# Side-chain swaps in a minibinder against an ATP-dependent endonuclease

This site on an ATP-dependent endonuclease poses a problem of mixed chemistry. Nonpolar side chains on its strands and an adjoining helix lie beside charged residues and small, flexible loop residues, so a binder must cover an oily surface while accommodating the polar groups around it.

Target sequence: MEAAARAGTVIIVEGQSDKVALETLAQRRASGNAGAGVVIMAIGGAHAIGRFLVTWRRERSEVVLRGLCDEREEPDFRRALERVGIGRDLDRAGMERLGFHVCVADLEDELIRALGVEGVERVIEAQGELQSLRRLQAQPAQRGRSSIQHLRRFISTRSGRKAQYARALVLALDLDRVPRPLDAVLGWSIPQSPGSGRSAPAGGDAAMGGGTPGSSAGSATP

Starting binder, 66 residues: SDDDEEDARELRQILEDFRSSLERQLRAYLSGGGGSLSLQQFKAIVRLIVSFFMSDLERFLRKVFQ

Here is the predicted structure of the unmutated complex.
């Protein structure tokens, strides 16, 4: 951990929406000091992540790596970690101990489950796009699909919408109900007393005040 | 040829965009706009990022010029 603090941490993610979600969450929890030595980098899917890992190993980098991937990419991601010697015979728990976490089935699913269908629809309405959602839901191709499938399709149908909603959905989260992979990859899985104050608006997270020296030194941030 | 010139122009633009972006991030950090990164942390992370982009760019070039 001392070497990691000296060289900092890079969180590797697949795409811009993952990066925006994590940056927004970090701002909300007032761990902009979670940016204390931390950079989030969108570098692509498991193949690009694998090439990044090879560079990291070749350069003998002291940067600590963490990562977030979708469930579909987990086997390739695990194989890439093992190929560069970060682990052996990894299962999901092993990956998590090493700082590599999985969204099930992906980021959008995690966020929709955390907010619920009605919560996501309220965000869409606040973005002025509720009528567009209703028009998509009325299409014959969308009949027989669940509300969650409609929301996932909607978020995916326009360039830039994934990143837009990654930000908007994370801003709407109840900070007591953040998807575990997002908190874990940012280093916030350590249990805290529930009475120490709730999450504040972005930039005012009372949990930062609870970061006593007694916290696990293996967590991502001092 | 026109295709070769277009590929070279595109490549040059990609390289300049990467370099310019990294320089802007470095200048913003050094001018006091940086977050909570120590200088040592910033250098280590930037070196890793640059090494990755340069390696990945070489891979792209091999594909284009094969």
């Amino acid at each position: 951990m001392e070497a990691a603090a000296r060289a900092g941490t890079v969180i590797i993610v697949e795409g811009q929406s993952d990066k925006v979600a994590l940056e927004t969450l970090a701002q909300r929890r007032a761990s902009g000091n979670a940016g204390a030595g931390v950079v989030i980098m969108a570098i692509g899917g498991a193949h690009a992540i694998g090439r990044f890992l090879v560079t990291w190993r070749r350069e003998r980098s002291e940067v600590v790596l963490r990562g977030l991937c979708d469930e579909r990419e987990e086997p390739d991601f695990r194989r890439a970690l093992e190929r560069v010697g970060i682990g052996r015979d990894l299962d999901r728990a092993g990956m998590e101990r090493l700082g590599f976490h999985v969204c099930v089935a992906d980021l959008e699913d995690e966020l929709i489950r955390a907010l619920g269908v009605e919560g996501v629809e309220r965000v869409i309405e606040a973005q002025g796009e509720l009528q567009s959602l209703r028009r998509l839901q009325a299409q014959p191709a969308q009949r027989g699909r669940s509300s969650i499938q409609h929301l996932r399709r909607f978020i995916s149908t326009r360039s830039g919408r994934k990143a837009q909603y990654a930000r908007a959905l994370v801003l709407a989260l109840d900070l007591d109900r953040v998807p575990r992979p997002l908190d874990a990859v940012l280093g916030w899985s350590i249990p805290q007393s529930p009475g120490s104050g709730r999450s504040a608006p972005a930039g005012g997270d009372a949990a930062m005040g609870g970061g006593t020296p007694g916290s696990s030194a293996g967590s991502a941030t001092p | 040829s026109d295709d070769d010139e277009e590929d070279a122009r595109e490549l040059r633009q990609i390289l300049e965009d990467f370099r310019s972006s990294l320089e802007r991030q470095l200048r913003a950090y050094l001018s006091g706009g940086g977050g909570s990164l120590s200088l040592q942390q910033f250098k280590a992370i930037v070196r890793l990022i640059v090494s990755f982009f340069m390696s990945d760019l070489e891979r792209f070039l091999r594909k284009v010029f094969q």

All structures and binding outcomes here are computed from modelled interfaces, and none is measured.

At the start, the binder's second helix lays Ile45, Leu48, Ile49, Phe52 and Phe53 against a target surface that includes Val39, Met41, Phe52 and Trp56. Each design alters the incumbent, the best design so far, and its swaps carry forward only if it becomes the new incumbent.

## The connecting loop and first helix

The Ser36Leu variant is predicted to bind about as well as the incumbent, here the starting binder. Binder Ser36 only grazes the target loop from Gly35 to Gly37, whereas Leu36 forms a backbone-to-backbone hydrogen bond with target Gly37. That bond uses no side-chain atoms and brings no evident advantage.

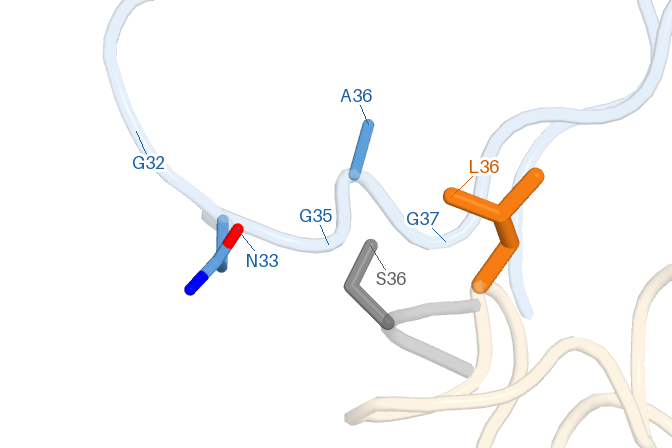
Ser36Leu beside target Gly35, Ala36 and Gly37, with the old side chain gray, the new one orange and target residues blue. Each close-up shows one of several predicted models, with close polar atoms joined by dashes; the text follows the consensus of the predictions, so the two can differ.

The computed effect of Leu37Val is inconsequential. Binder Leu37 rests against target Gly37, which the shorter valine hardly reaches, and binder Ile45 loses contact with target Val63. These contacts appear to tolerate some loosening.

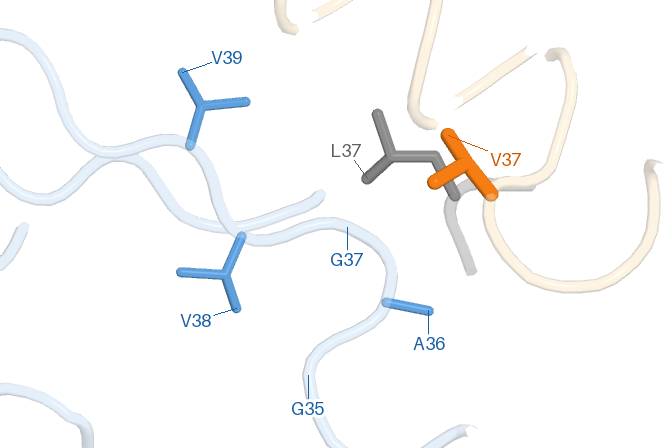
Leu37Val beside the target segment from Gly35 to Val39.

In the model, Gln25Ala renders the binder stickier toward the target, and this design becomes the incumbent. Gln25, on the binder's first helix, has no stable partner, and Ala25 just brushes target Val39. Elsewhere, binder Arg24 gains contact with target Lys19, while binder Ile45 loses target Gly8. A small, helix-favoring residue may let the helix settle better than an unpaired amide does, since alanine's own contact seems too light to explain the gain.

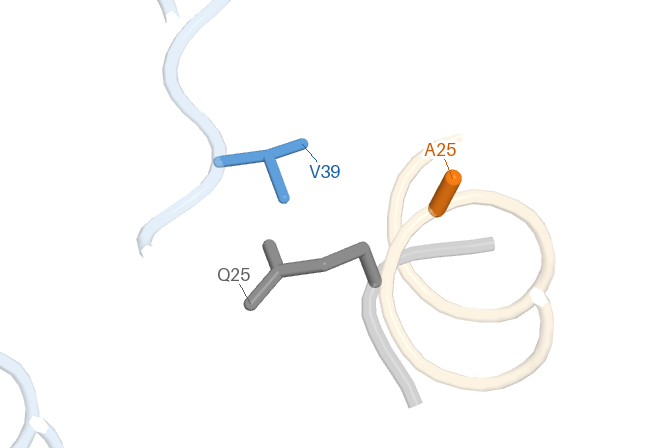
Gln25Ala near target Val39, with the old binder laid onto the new pose.

## The second helix and its charged edge

The Ile49Gln+Phe52Asp variant is expected to bind far less tightly than the incumbent. Before the swaps, binder Ile49 lies against target Met41, and binder Phe52 against target Arg51, Phe52 and Thr55. The variant cannot be placed reliably on the target, so its contacts are unknown. Burying an amide and a carboxylate on a largely nonpolar surface is probably costly, although neither swap can be blamed alone.

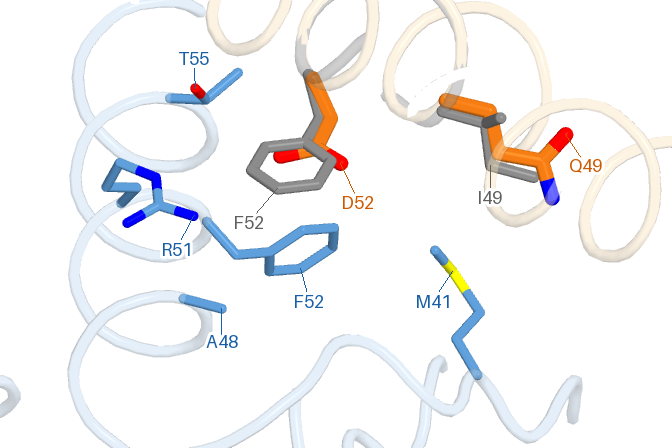
Ile49Gln+Phe52Asp laid onto the earlier design's pose, near target Met41, Arg51, Phe52 and Thr55.

For Asp56Glu, the computed verdict is beneficial, and the swap joins Gln25Ala in the incumbent. Both acids form a salt bridge from the binder's second helix to target Arg51. Glutamate's extra methylene may let the charges meet with less strain, though the contacts themselves show no difference.

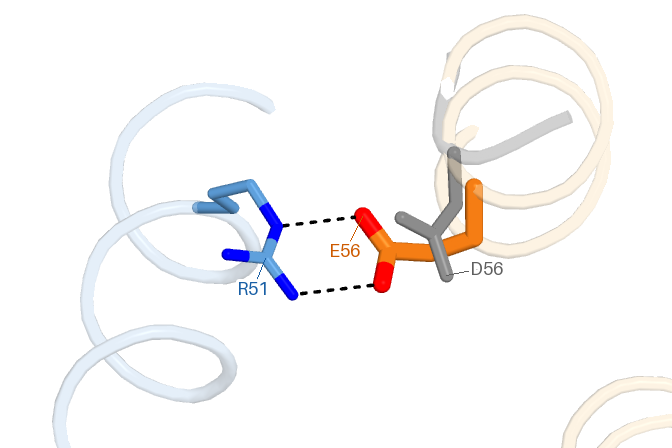
Asp56Glu beside target Arg51.

As modelled, Ser51Ala+Arg59Glu leaves the binder about as sticky as before. Binder position 51 touches target Glu59 with either side chain. Binder Arg59 lies against target Arg51 despite their like charges, whereas the glutamate replacing it finds no lasting partner, and binder Glu56 gains packing against that target arginine. Relief of repulsion may be offset by the loss of the binder arginine's contact.

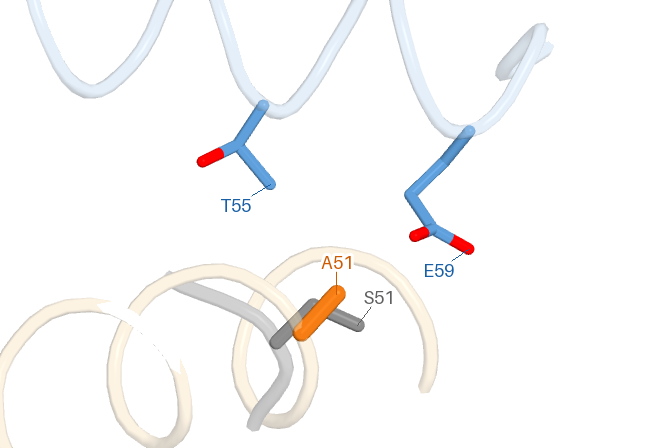
The Ser51Ala swap of this pair, near target Thr55 and Glu59.

Ser51Ala alone is predicted to bind as well as the incumbent. Alanine keeps the contact with target Glu59, although binder Ser21 loses its contact with target Met41. The hydroxyl at binder position 51 seems dispensable, and comparison with the preceding design suggests that Arg59Glu also has little net effect.

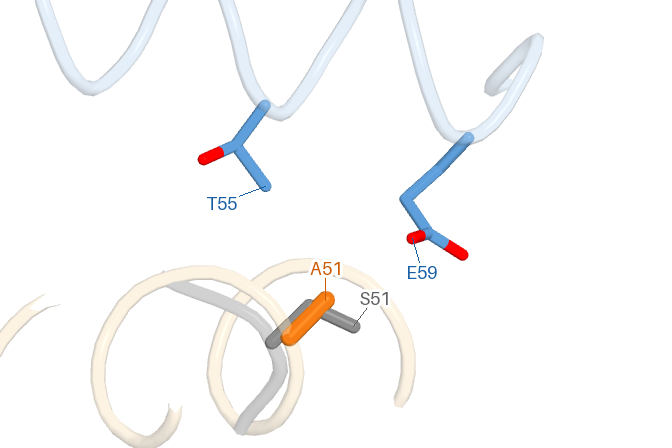
Ser51Ala alone, near target Thr55 and Glu59.

## The polar flank and the loop

The computed verdict on Arg24Ser+Ser36Arg is favorable, and both swaps pass into the incumbent. On the first helix, binder Arg24 has a salt bridge with target Glu23, while Ser24 instead hydrogen-bonds to target Lys19. In the loop, binder Ser36 by now has a backbone hydrogen bond to target Gly37, which Arg36 only skims. A small neutral hydroxyl may suit the target lysine better than a nearby positive charge, but the gain belongs to the pair.

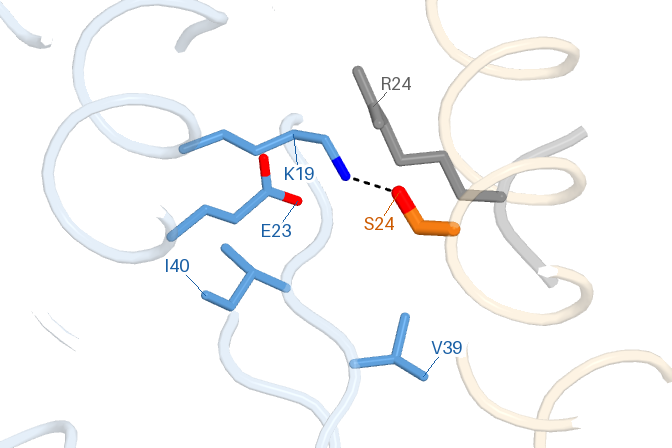
The Arg24Ser swap of this pair, near target Lys19, Glu23, Val39 and Ile40.

## The nonpolar face and neighboring loop

In the model, Leu48Ile+Ser51Ala makes the binder no more or less sticky. Binder Leu48 contacts target Phe52, Trp56 and Val63. Isoleucine keeps both aromatic partners and exchanges the valine for target Thr55 and Glu59, the latter still touched by binder Ala51. Binder Asp17 gains contact with target Ala42 and binder Ser24 a hydrogen bond to target Glu23, while binder Ile45 loses target Gly8 and Val63. The gains and losses plausibly cancel.

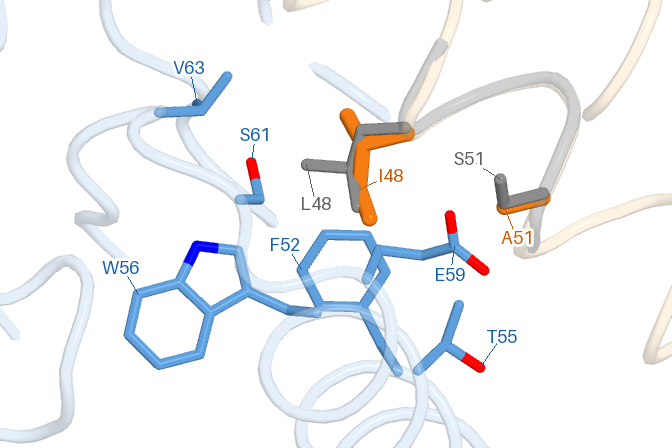
Leu48Ile+Ser51Ala among target Phe52, Thr55, Trp56, Glu59 and Val63.

The Arg36Leu variant is expected to match the incumbent in binding. Where binder Arg36 scarcely meets the target loop, leucine sits against target Ala36 and restores the backbone hydrogen bond to target Gly37. Binder Ile45 loses target Gly8. A positive charge at this loop position appears unnecessary.

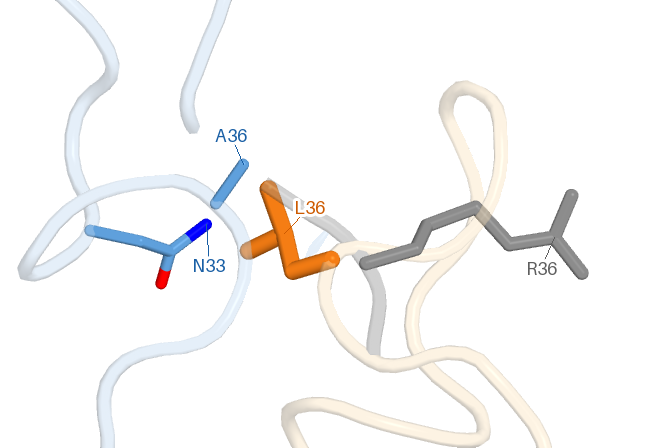
Arg36Leu near target Asn33 and Ala36, with the old binder laid onto the new pose.

For Leu48Met, the computed verdict is neutral. Methionine retains target Phe52 and Trp56 and trades target Val63 for Thr55. Binder Asp17 again reaches target Ala42, and binder Ile45 loses target Val63. All three nonpolar residues tried at binder position 48 cover the same two rings, which may matter more than their exact shape.

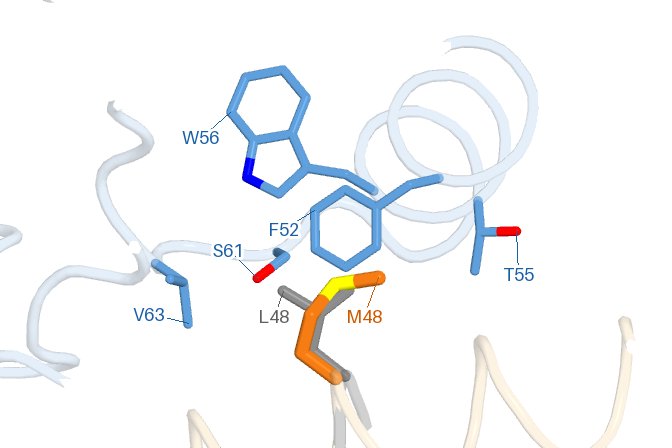
Leu48Met among target Phe52, Thr55, Trp56 and Val63.

## The surface around target Met41 and Arg51

As modelled, Phe53Ala leaves the binder's stickiness essentially unchanged. Binder Phe53 leans on target Met41, while alanine makes no persistent contact. The ring may be expendable because binder Ile49 and Ser21 also meet that methionine in the incumbent.

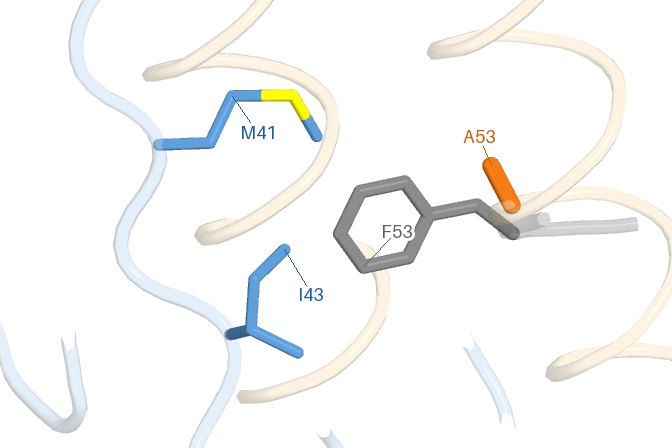
Phe53Ala near target Met41 and Ile43.

The Arg59Leu variant is predicted to bind about as tightly as the incumbent. Leucine preserves the contact with target Arg51 and removes the pairing of like charges. The lack of benefit suggests that this repulsion is weak, perhaps because water screens it.

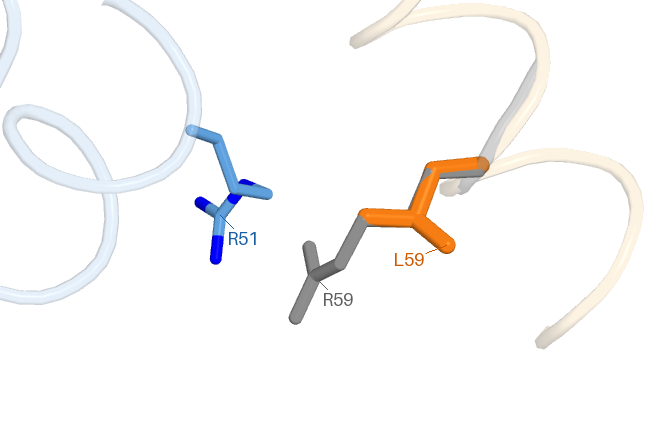
Arg59Leu beside target Arg51.

The computed verdict on Phe52Met+Arg59Ala is detrimental. Binder Phe52 fits against target Ile43, Arg51 and Phe52. Methionine keeps the latter two but exchanges target Ile43 for Thr55. Binder Ala59 has no stable contact, and binder Ile45 loses target Gly8. Since other swaps at binder position 59 are tolerated, loss of the broad, rigid ring is the likelier cause, although no design isolates it.

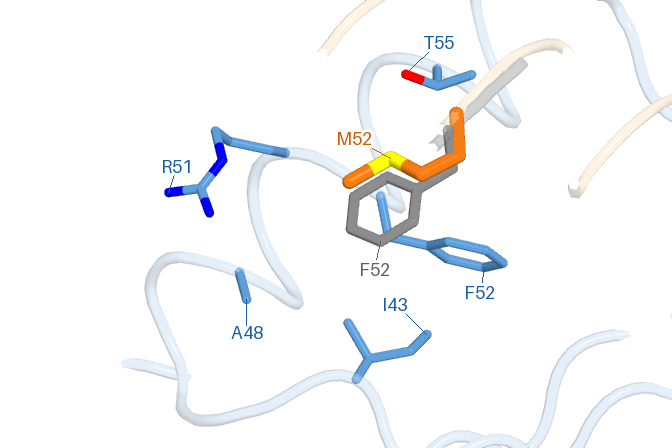
The Phe52Met swap of this pair, among target Ile43, Arg51, Phe52 and Thr55.

## The junction of loop and second helix

In the model, Gln40Trp+Ala44Gly renders the binder neither more nor less sticky. Binder Gln40 and Ala44 rest on target Arg6 and Ala7, respectively. Tryptophan finds no consistent partner, and glycine only brushes target Val63. Binder Gly35 gains a backbone hydrogen bond to target Gly37, while binder Leu37 loses target Val39. The lost contacts may be minor, or the new bond may compensate.

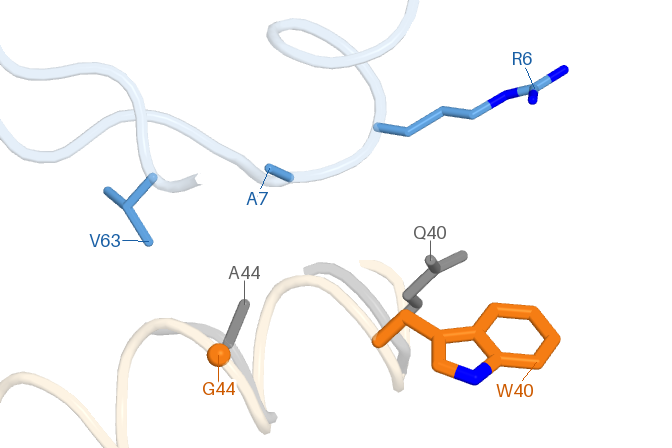
Gln40Trp+Ala44Gly near target Arg6, Ala7 and Val63.

The Arg36Lys variant is expected to bind as well as the incumbent. Lysine keeps the charge and replaces a glancing contact with a backbone hydrogen bond to target Gly37. As with leucine at this position, that bond brings no predicted gain.

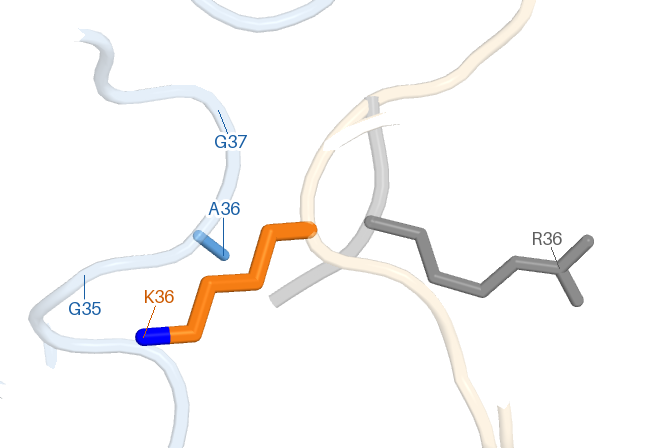
Arg36Lys beside target Gly35, Ala36 and Gly37.

The computed effect of Ser38Met is inconsequential. Ser38, in the binder's loop, has no regular partner, whereas methionine reaches target Ala36. Target Glu23 gains a hydrogen bond from binder Ser24 and a salt bridge from binder Arg27, while binder Leu37 loses target Val39. Added contacts at the margins do not necessarily improve a design.

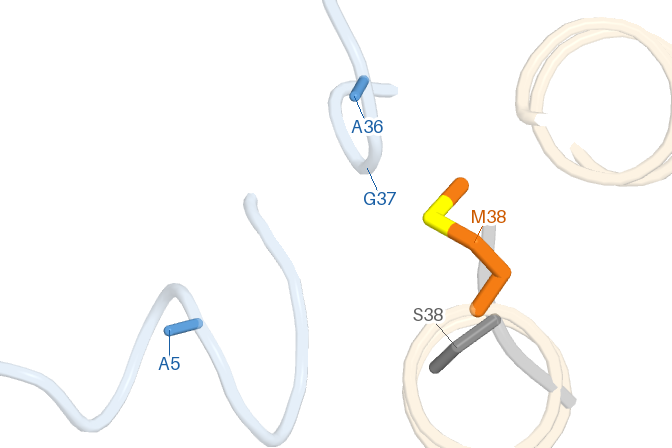
Ser38Met near target Ala5, Ala36 and Gly37.

## The whole interface

The best design carries Arg24Ser+Gln25Ala+Ser36Arg+Asp56Glu. It is predicted to bind far better than the starting binder, and its interface is modelled with confidence.

Final sequence: SDDDEEDARELRQILEDFRSSLESALRAYLSGGGGRLSLQQFKAIVRLIVSFFMSELERFLRKVFQ

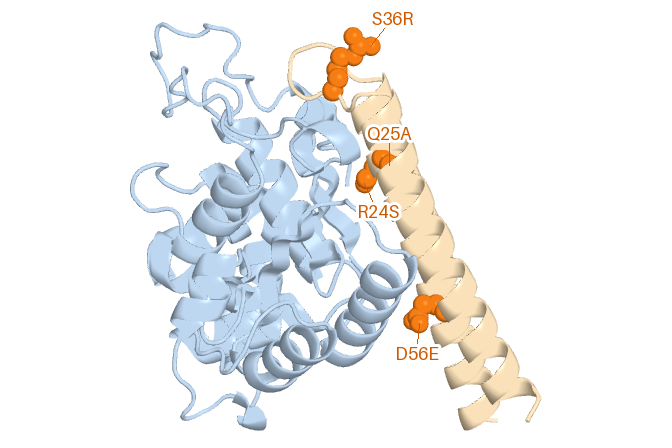
The final complex, with the target pale blue, the binder pale orange and side chains that differ from the start as orange spheres.

The predictions favor a binder whose second helix presents a nonpolar face. This means an aromatic ring at position 52 against target Ile43, Arg51 and Phe52, a nonpolar residue at 49 against target Met41, and leucine, isoleucine or methionine at 48 against target Phe52 and Trp56. The evidence for binder positions 49 and 52 comes only from paired swaps. Binder Ile45 extends this face and binder Gln41 hydrogen-bonds to the backbone of target Ala4 and Ala5, but neither is varied.

Around that face, the predictions favor glutamate over aspartate at binder position 56, opposite target Arg51, and alanine over glutamine at 25. Serine at 24 is favored together with arginine at 36, and the tolerance of position 36 points tentatively to the serine. Binder positions 37, 38, 40, 44, 51, 53 and 59 accept swaps with little predicted effect. The changes to avoid are polar or charged residues at 49 and 52 together and, less severely, loss of the ring at 52 combined with alanine at 59.